The target is the anti-anti-sigma regulatory factor (antagonist of anti-sigma factor) from Desulfobacteraceae.

Target sequence: MVSKNQDKDGNLVMKIEGSLSAYDVGELKNRLLTGLTNYQGIVFDINGVTDCDTLGVQLLLSAKKTADKLNKTFHITGYSQSIQDAVTGVGLKAEDFLCFSKEA

Starting antibody Fv, numbered sequentially along each chain: VH: EVQLVQSGAEVKKPGSSVKVSCKASGGSIRHSLISWVRQAPGQGLEWMGAIIVVLDDTNYAQKFQGRVTITADESTSTAYMELSSLRSEDTAVYYCARRDLQGNRGTYWGQGTLVTVSS VL: NFMLTQPHSVSESPGKTVTISCTRSSGSVDDYSYQWYQQRPGSAPTTVIYEDNKRPSGVPDRFSGSIDSSSNSASLTISGLKTEDEADYYCQSEDLVTTEEIFGGGTKLTVL

Modelled complex:
Amino acid sequence: MVSKNQDKDGNLVMKIEGSLSAYDVGELKNRLLTGLTNYQGIVFDINGVTDCDTLGVQLLLSAKKTADKLNKTFHITGYSQSIQDAVTGVGLKAEDFLCFSKEA
Amino acid sequence: EVQLVQSGAEVKKPGSSVKVSCKASGGSIRHSLISWVRQAPGQGLEWMGAIIVVLDDTNYAQKFQGRVTITADESTSTAYMELSSLRSEDTAVYYCARRDLQGNRGTYWGQGTLVTVSS
Amino acid sequence: NFMLTQPHSVSESPGKTVTISCTRSSGSVDDYSYQWYQQRPGSAPTTVIYEDNKRPSGVPDRFSGSIDSSSNSASLTISGLKTEDEADYYCQSEDLVTTEEIFGGGTKLTVL
Repeated sequence: MVSKNQDKDGNLVMKIEGSLSAYDVGELKNRLLTGLTNYQGIVFDINGVTDCDTLGVQLLLSAKKTADKLNKTFHITGYSQSIQDAVTGVGLKAEDFLCFSKEA
Repeated sequence: EVQLVQSGAEVKKPGSSVKVSCKASGGSIRHSLISWVRQAPGQGLEWMGAIIVVLDDTNYAQKFQGRVTITADESTSTAYMELSSLRSEDTAVYYCARRDLQGNRGTYWGQGTLVTVSS
Repeated sequence: NFMLTQPHSVSESPGKTVTISCTRSSGSVDDYSYQWYQQRPGSAPTTVIYEDNKRPSGVPDRFSGSIDSSSNSASLTISGLKTEDEADYYCQSEDLVTTEEIFGGGTKLTVL
């Protein structure tokens, strides 16, 4: 599901495959927290995400808020229709977090 | 310079609690990970738990879950570790250790606090 | 649940090079960050290596760290060995899933 990879800026690159949902969010929360405490920031690659629910969206929002408190970066890169649908399904605009990603 | 100064040695009876302090100099502990590590006589280093100060987020080793409480006070730049229900095998030197989450330069260690548990 | 295994003791003569291993029991060593601490008798630990191969300010460049994927281990290498290097050395890594810090059992370095 998650692989370790560090970019040239010192960010942990987290590539997510499959589900970003209630059954996965506990472990992923810990990996995000560990990433933010051990790296300059996180690049969260969503290209492989095929399923996402409300708890998945809440995790992403919480990760961004935590990164902000730690004065670290949290960028989302790539595209997932499942995340788009989940974000708009809870009344949020996908561009509000997907616009934080930068293409290299 | 980052320095960590811990409270003095303590002698405790079984069943009591101890609270060790760890005061940081050289800046705010707000963006610090502060860990507590103990070392029994002649033994190795044993992680007890840690706190991410700005998040008030604690994580405890399973062995100590329910007996250890780690807190921090940003206004005094001081972290605390409290260990309850003490027993003789808790006799150890207790260290605090600090890592800067916004620019890691390695872990800084306190001088240690000897806690002796005897009847 | 993973362990970091170090040799109990190593010895070497002044001026020589010693390498202390730290073998990870599960998961790839390449996926984790490793720290090394020096502890002289009666003293608190001090950091000699962090983030696999970085030295804190004041640590001489004869201390180096490395990762070996084939043996699934991290290593601390001390070249130009001095009698003051006689100490216990601990490796440490963090579990990225549980956020626990895991220490190796420690290695007593004797400089003969």

All structures and binding outcomes described here are computed predictions, not measurements.

The first round pairs heavy-chain Leu55Glu with light-chain Glu94Thr, and predicted binding is sharply down from the starting design. Originally, Leu55 rests against target Thr66 and Lys69, while Glu94 hydrogen-bonds to target Asn38. The variant cannot be placed reliably on the target. A charge in a packing position or a side chain too short to reach Asn38 could each be responsible. The starting sequence remains the working design.

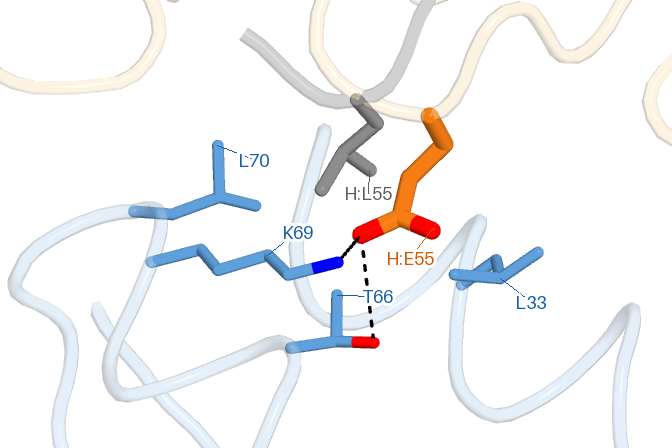
Heavy-chain Leu55Glu near target Leu33, Thr66, Lys69 and Leu70, with the old side chain gray, the new one orange and target residues blue. Only one of the repeated predictions is pictured each time, with dashes for its possible hydrogen bonds; the text counts only contacts that most of the models share.

With heavy-chain Leu101Arg, the modelled interaction suffers severely. Leu101 lies against target Thr37 and hydrogen-bonds through its backbone to target Lys72, whereas the arginine variant has no dependable bound arrangement. This suggests that a long, positive side chain is a poor substitute for nonpolar packing, particularly near a lysine.

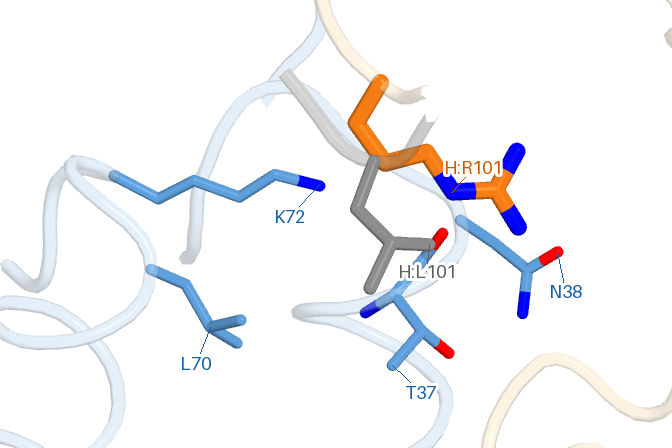
Heavy-chain Leu101Arg laid onto the earlier pose, with target Thr37, Asn38, Leu70 and Lys72.

In the presence of heavy-chain Asp57Leu, predicted binding is greatly diminished. Asp57 only grazes target Leu33, yet its replacement leaves the position of the antibody uncertain. So slight a contact does not explain the loss.

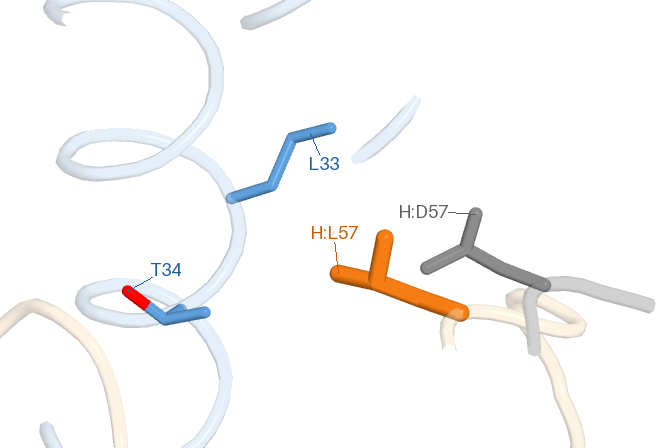
Heavy-chain Asp57Leu near target Leu33 and Thr34.

The binder carrying light-chain Glu94Lys and Leu96Ser is predicted to underperform the working design by a wide margin. Glu94 had bonded to target Asn38 and Leu96 had covered target Thr34, but no convincing complex now emerges. Either the charge reversal or the loss of packing surface may be the cause.

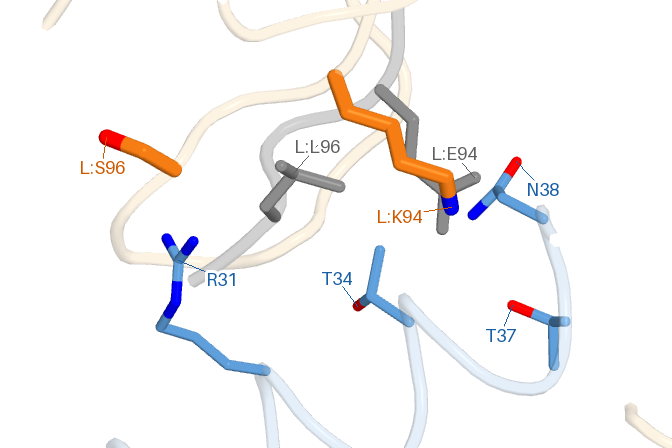
Light-chain Glu94Lys and Leu96Ser laid onto the earlier pose, with target Arg31, Thr34, Thr37 and Asn38.

Carrying heavy-chain Arg99Thr and Gln102Trp, the modelled complex appears far less stable. Arg99 normally hydrogen-bonds to target Asn38 and the backbone of target Thr37, and Gln102 to the backbone of target Leu70. The new contacts cannot be assigned. Threonine probably lacks the reach of arginine, and tryptophan may be too bulky, but the round does not separate these effects.

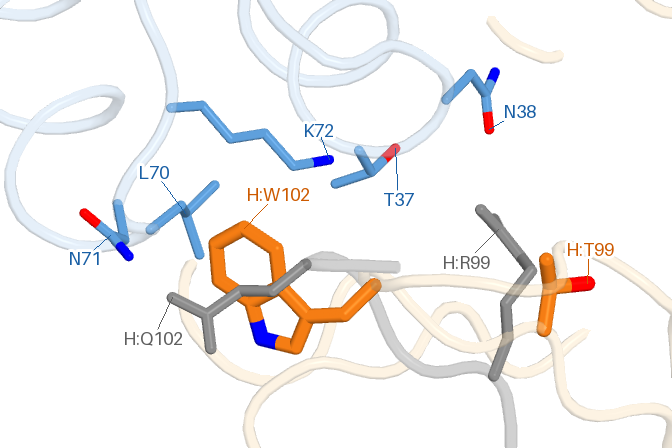
Heavy-chain Arg99Thr and Gln102Trp with target Thr37, Asn38, Leu70, Asn71 and Lys72.

For light-chain Asp30Gln, the prediction is that binding is essentially flat. Both side chains merely brush target Lys4, so the negative charge seems to contribute little here. The swap is not kept.

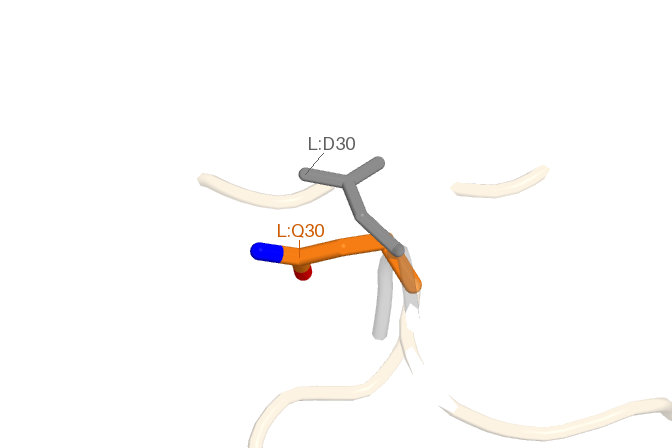
Light-chain Asp30Gln, with no target residue close enough to be drawn.

The computed interaction between the target and the light-chain Ser33Leu variant benefits greatly. In this first light-chain loop, serine scarcely reaches target Lys4, while leucine settles against target Asn38 and Tyr39. The larger, nonpolar side chain plausibly fills unused space beside the tyrosine ring and next to an asparagine that both antibody chains already hold. This variant becomes the working design.

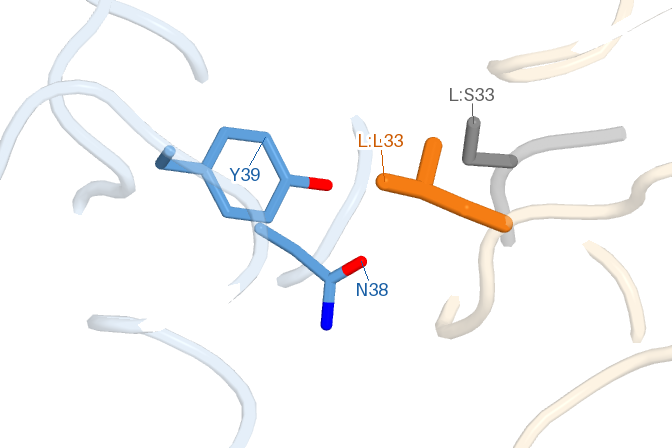
Light-chain Ser33Leu with target Asn38 and Tyr39.

When heavy-chain Leu101Val and light-chain Leu96Lys are added, modelled binding appears much weaker. The two leucines had packed against target Thr37 and Thr34, respectively, and without them no reliable placement is found. Valine may be too short, or lysine too costly to bury against the target helix. Both leucines stay.

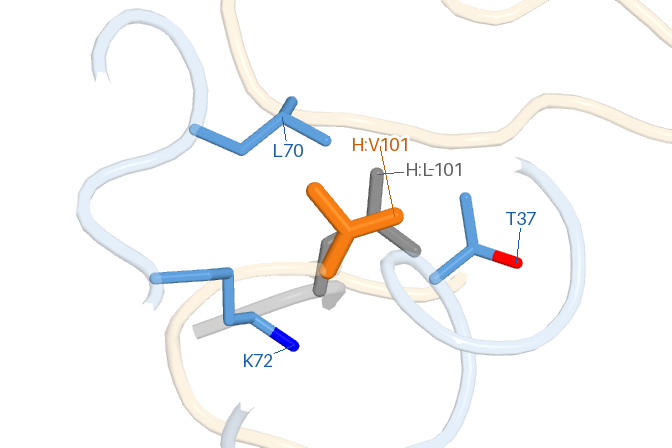
Heavy-chain Leu101Val with target Thr37, Leu70 and Lys72.

The binder with light-chain Asp30Glu roughly matches the working design in predicted binding. The longer glutamate turns a marginal contact with target Lys4 into packing and a salt bridge. An exposed ion pair may gain little once lost hydration and flexibility are paid for, and the position seems as indifferent to glutamate as to glutamine. Asp30 is retained.

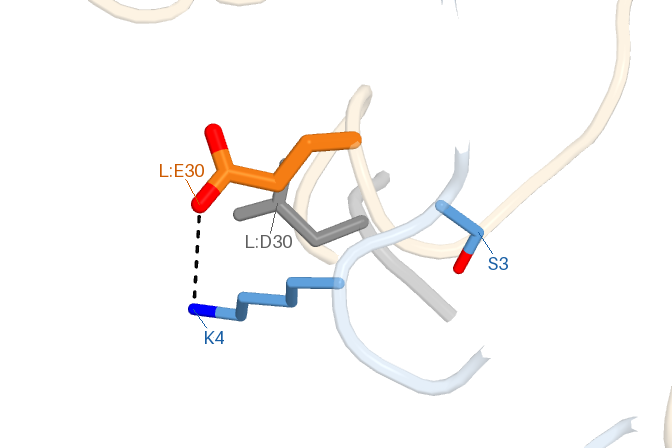
Light-chain Asp30Glu with target Ser3 and Lys4.

With light-chain Thr98Val and Thr99Ile, the complex is predicted to be much less stable than that of the working design. Thr98 hardly meets target Asn30, while Thr99 sits against target Asn30 and Thr34. The variant yields no trustworthy arrangement. Both swaps keep a branched side chain but remove a hydroxyl, suggesting that this stretch of loop needs some polarity.

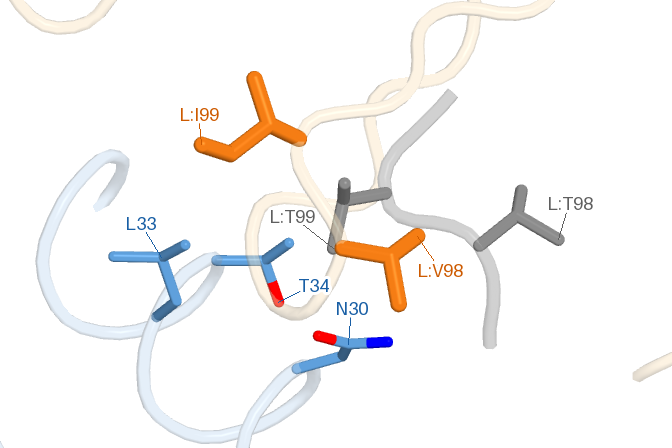
Light-chain Thr98Val and Thr99Ile laid onto the earlier pose, with target Asn30, Leu33 and Thr34.

The call for light-chain Asp31Leu with Thr98Tyr is that expected binding is steeply down. Asp31 had leaned on target Ser3 and Thr98 had skimmed target Asn30, and where their replacements lie is unresolved. Two small polar residues give way to bulkier ones, although these modest contacts do not account for so large a drop.

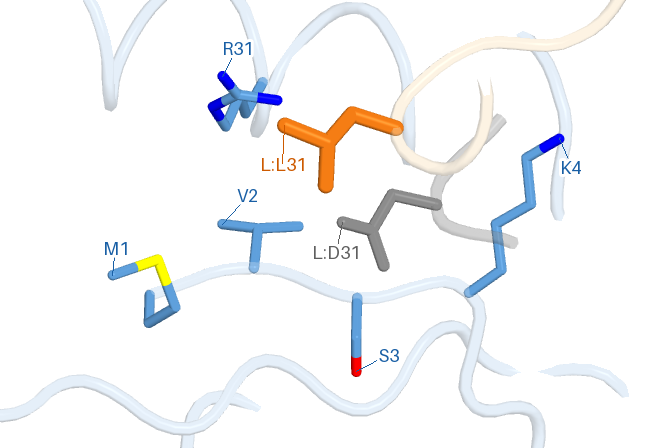
Light-chain Asp31Leu with target Met1, Val2, Ser3, Lys4 and Arg31.

The predicted interaction suffers heavily when heavy-chain Arg99Phe accompanies light-chain Thr99Leu. No well-defined complex remains. Phenylalanine cannot supply the hydrogen bonds of arginine to target Thr37 and Asn38, and leucine may fit target Asn30 and Thr34 less well than threonine. Either swap could explain the result.

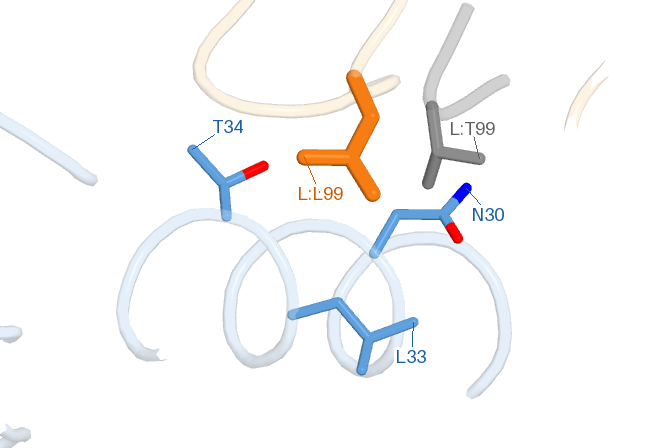
Light-chain Thr99Leu with target Asn30, Leu33 and Thr34.

In the presence of heavy-chain Gln102Phe and light-chain Leu33Tyr, computed binding is strongly diminished, and the bound orientation becomes uncertain. Phenylalanine has no side-chain donor to replace the bond from glutamine to the target Leu70 backbone. Tyrosine, meanwhile, may crowd the space that leucine occupies beside target Asn38 and Tyr39. Neither is carried forward.

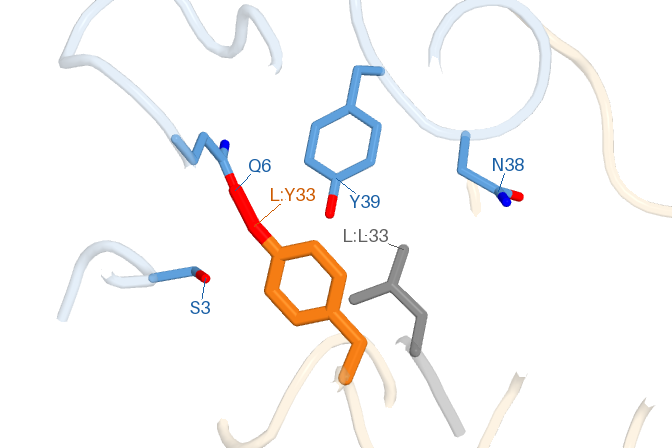
Light-chain Leu33Tyr with target Ser3, Gln6, Asn38 and Tyr39.

The binder carrying light-chain Leu33Ile and Leu96Thr is predicted to outperform the working design. Ile33 still meets target Asn38 and Tyr39, and Thr96 still meets target Thr34, so the contacts alone do not explain the gain. Side chains that branch nearer the backbone may fit more snugly, though neither swap can be credited alone. Both enter the working design.

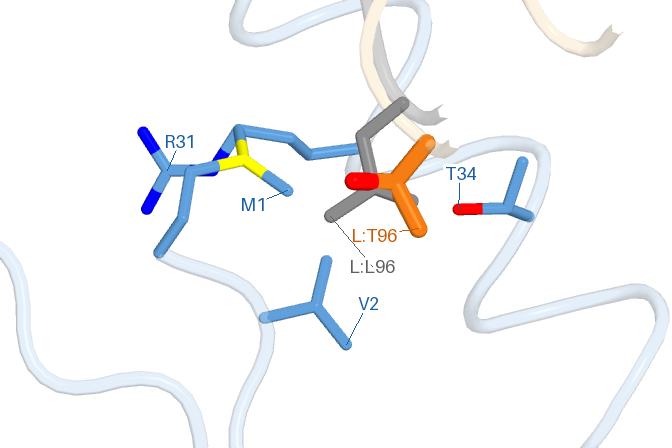
Light-chain Leu96Thr with target Met1, Val2, Arg31 and Thr34.

Carrying light-chain Asp31Leu and Tyr32Val, the modelled complex appears less stable. Position 31 trades a faint contact with target Lys4 for one with target Tyr39, and Val32 preserves the backbone hydrogen bond to Lys4. Elsewhere, light-chain Glu94 gains a hydrogen bond to target Thr34, but heavy-chain Arg99 loses its bond to target Asn38. Light-chain Ile33 and Thr99 also lose their packing against target Tyr39 and Thr34, respectively. Changes at the rim thus seem to disturb the centre of the interface, and the pair is set aside.

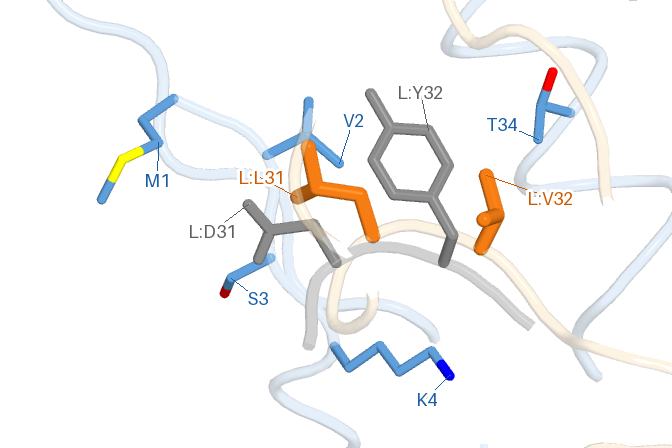
Light-chain Asp31Leu and Tyr32Val with target Met1, Val2, Ser3, Lys4 and Thr34.

For heavy-chain Gln102His with light-chain Val97Ser, predicted binding is up. Histidine keeps the hydrogen bond to the target Leu70 backbone and adds packing against target Asn71 and Lys72. Ser97, like valine, touches target Glu27 and bonds through its backbone to target Asn30. Heavy-chain Arg105 also gains a hydrogen bond to the backbone of target Asn38 and packs against that residue and Tyr39. A compact ring that can still donate a hydrogen bond is a plausible source of the gain, but serine may contribute. Both swaps are kept.

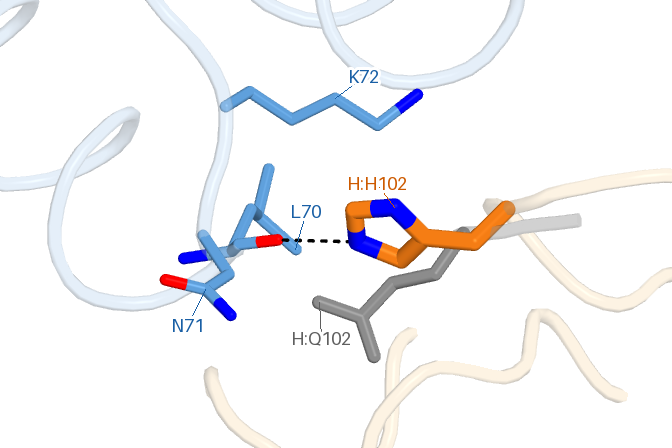
Heavy-chain Gln102His with target Leu70, Asn71 and Lys72.

The best design overall carries heavy-chain Gln102His and light-chain Ser33Ile, Leu96Thr and Val97Ser. Its interface is modelled with confidence, and it is predicted to bind far better than the starting design.

Final sequence: VH: EVQLVQSGAEVKKPGSSVKVSCKASGGSIRHSLISWVRQAPGQGLEWMGAIIVVLDDTNYAQKFQGRVTITADESTSTAYMELSSLRSEDTAVYYCARRDLHGNRGTYWGQGTLVTVSS VL: NFMLTQPHSVSESPGKTVTISCTRSSGSVDDYIYQWYQQRPGSAPTTVIYEDNKRPSGVPDRFSGSIDSSSNSASLTISGLKTEDEADYYCQSEDTSTTEEIFGGGTKLTVL

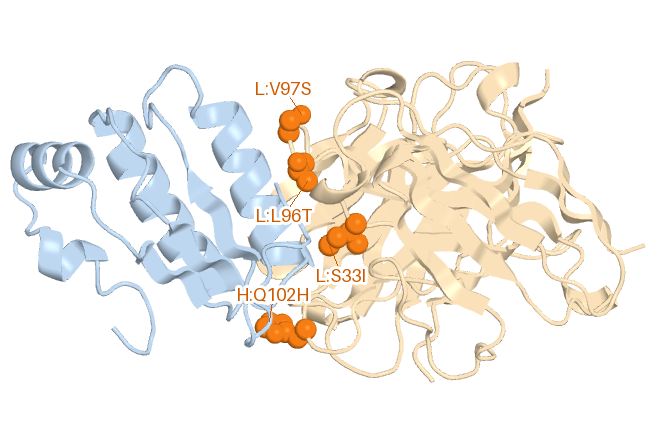
The whole final complex, with the target pale blue, the binder pale orange and side chains that differ from the start as orange spheres.

The predictions favor a binder that surrounds target Thr37, Asn38 and Tyr39 with both hydrogen bonds and aliphatic packing. Heavy-chain Arg99 and Arg105 and light-chain Glu94 provide the bonds, while heavy-chain Leu101 and a leucine or isoleucine at light-chain 33 provide packing. Enlarging serine to leucine at that light-chain position gives the clearest gain from a single swap. Along target Glu27 to Thr34, the preferred design uses small hydroxyl-bearing residues at light-chain 96, 97 and 99. Around target Thr66 to Lys72, it uses nonpolar heavy-chain Leu55, with heavy-chain His31 and His102 bonding to the target backbone.

The predictions argue directly against arginine at heavy-chain 101 and leucine at heavy-chain 57. On the weaker evidence of paired swaps, they also discourage replacing heavy-chain Arg99 or light-chain Glu94, placing large aromatics at heavy-chain 102 or light-chain 33, and making light-chain 31, 98 or 99 more hydrophobic. A peripheral salt bridge to target Lys4 brings no evident benefit.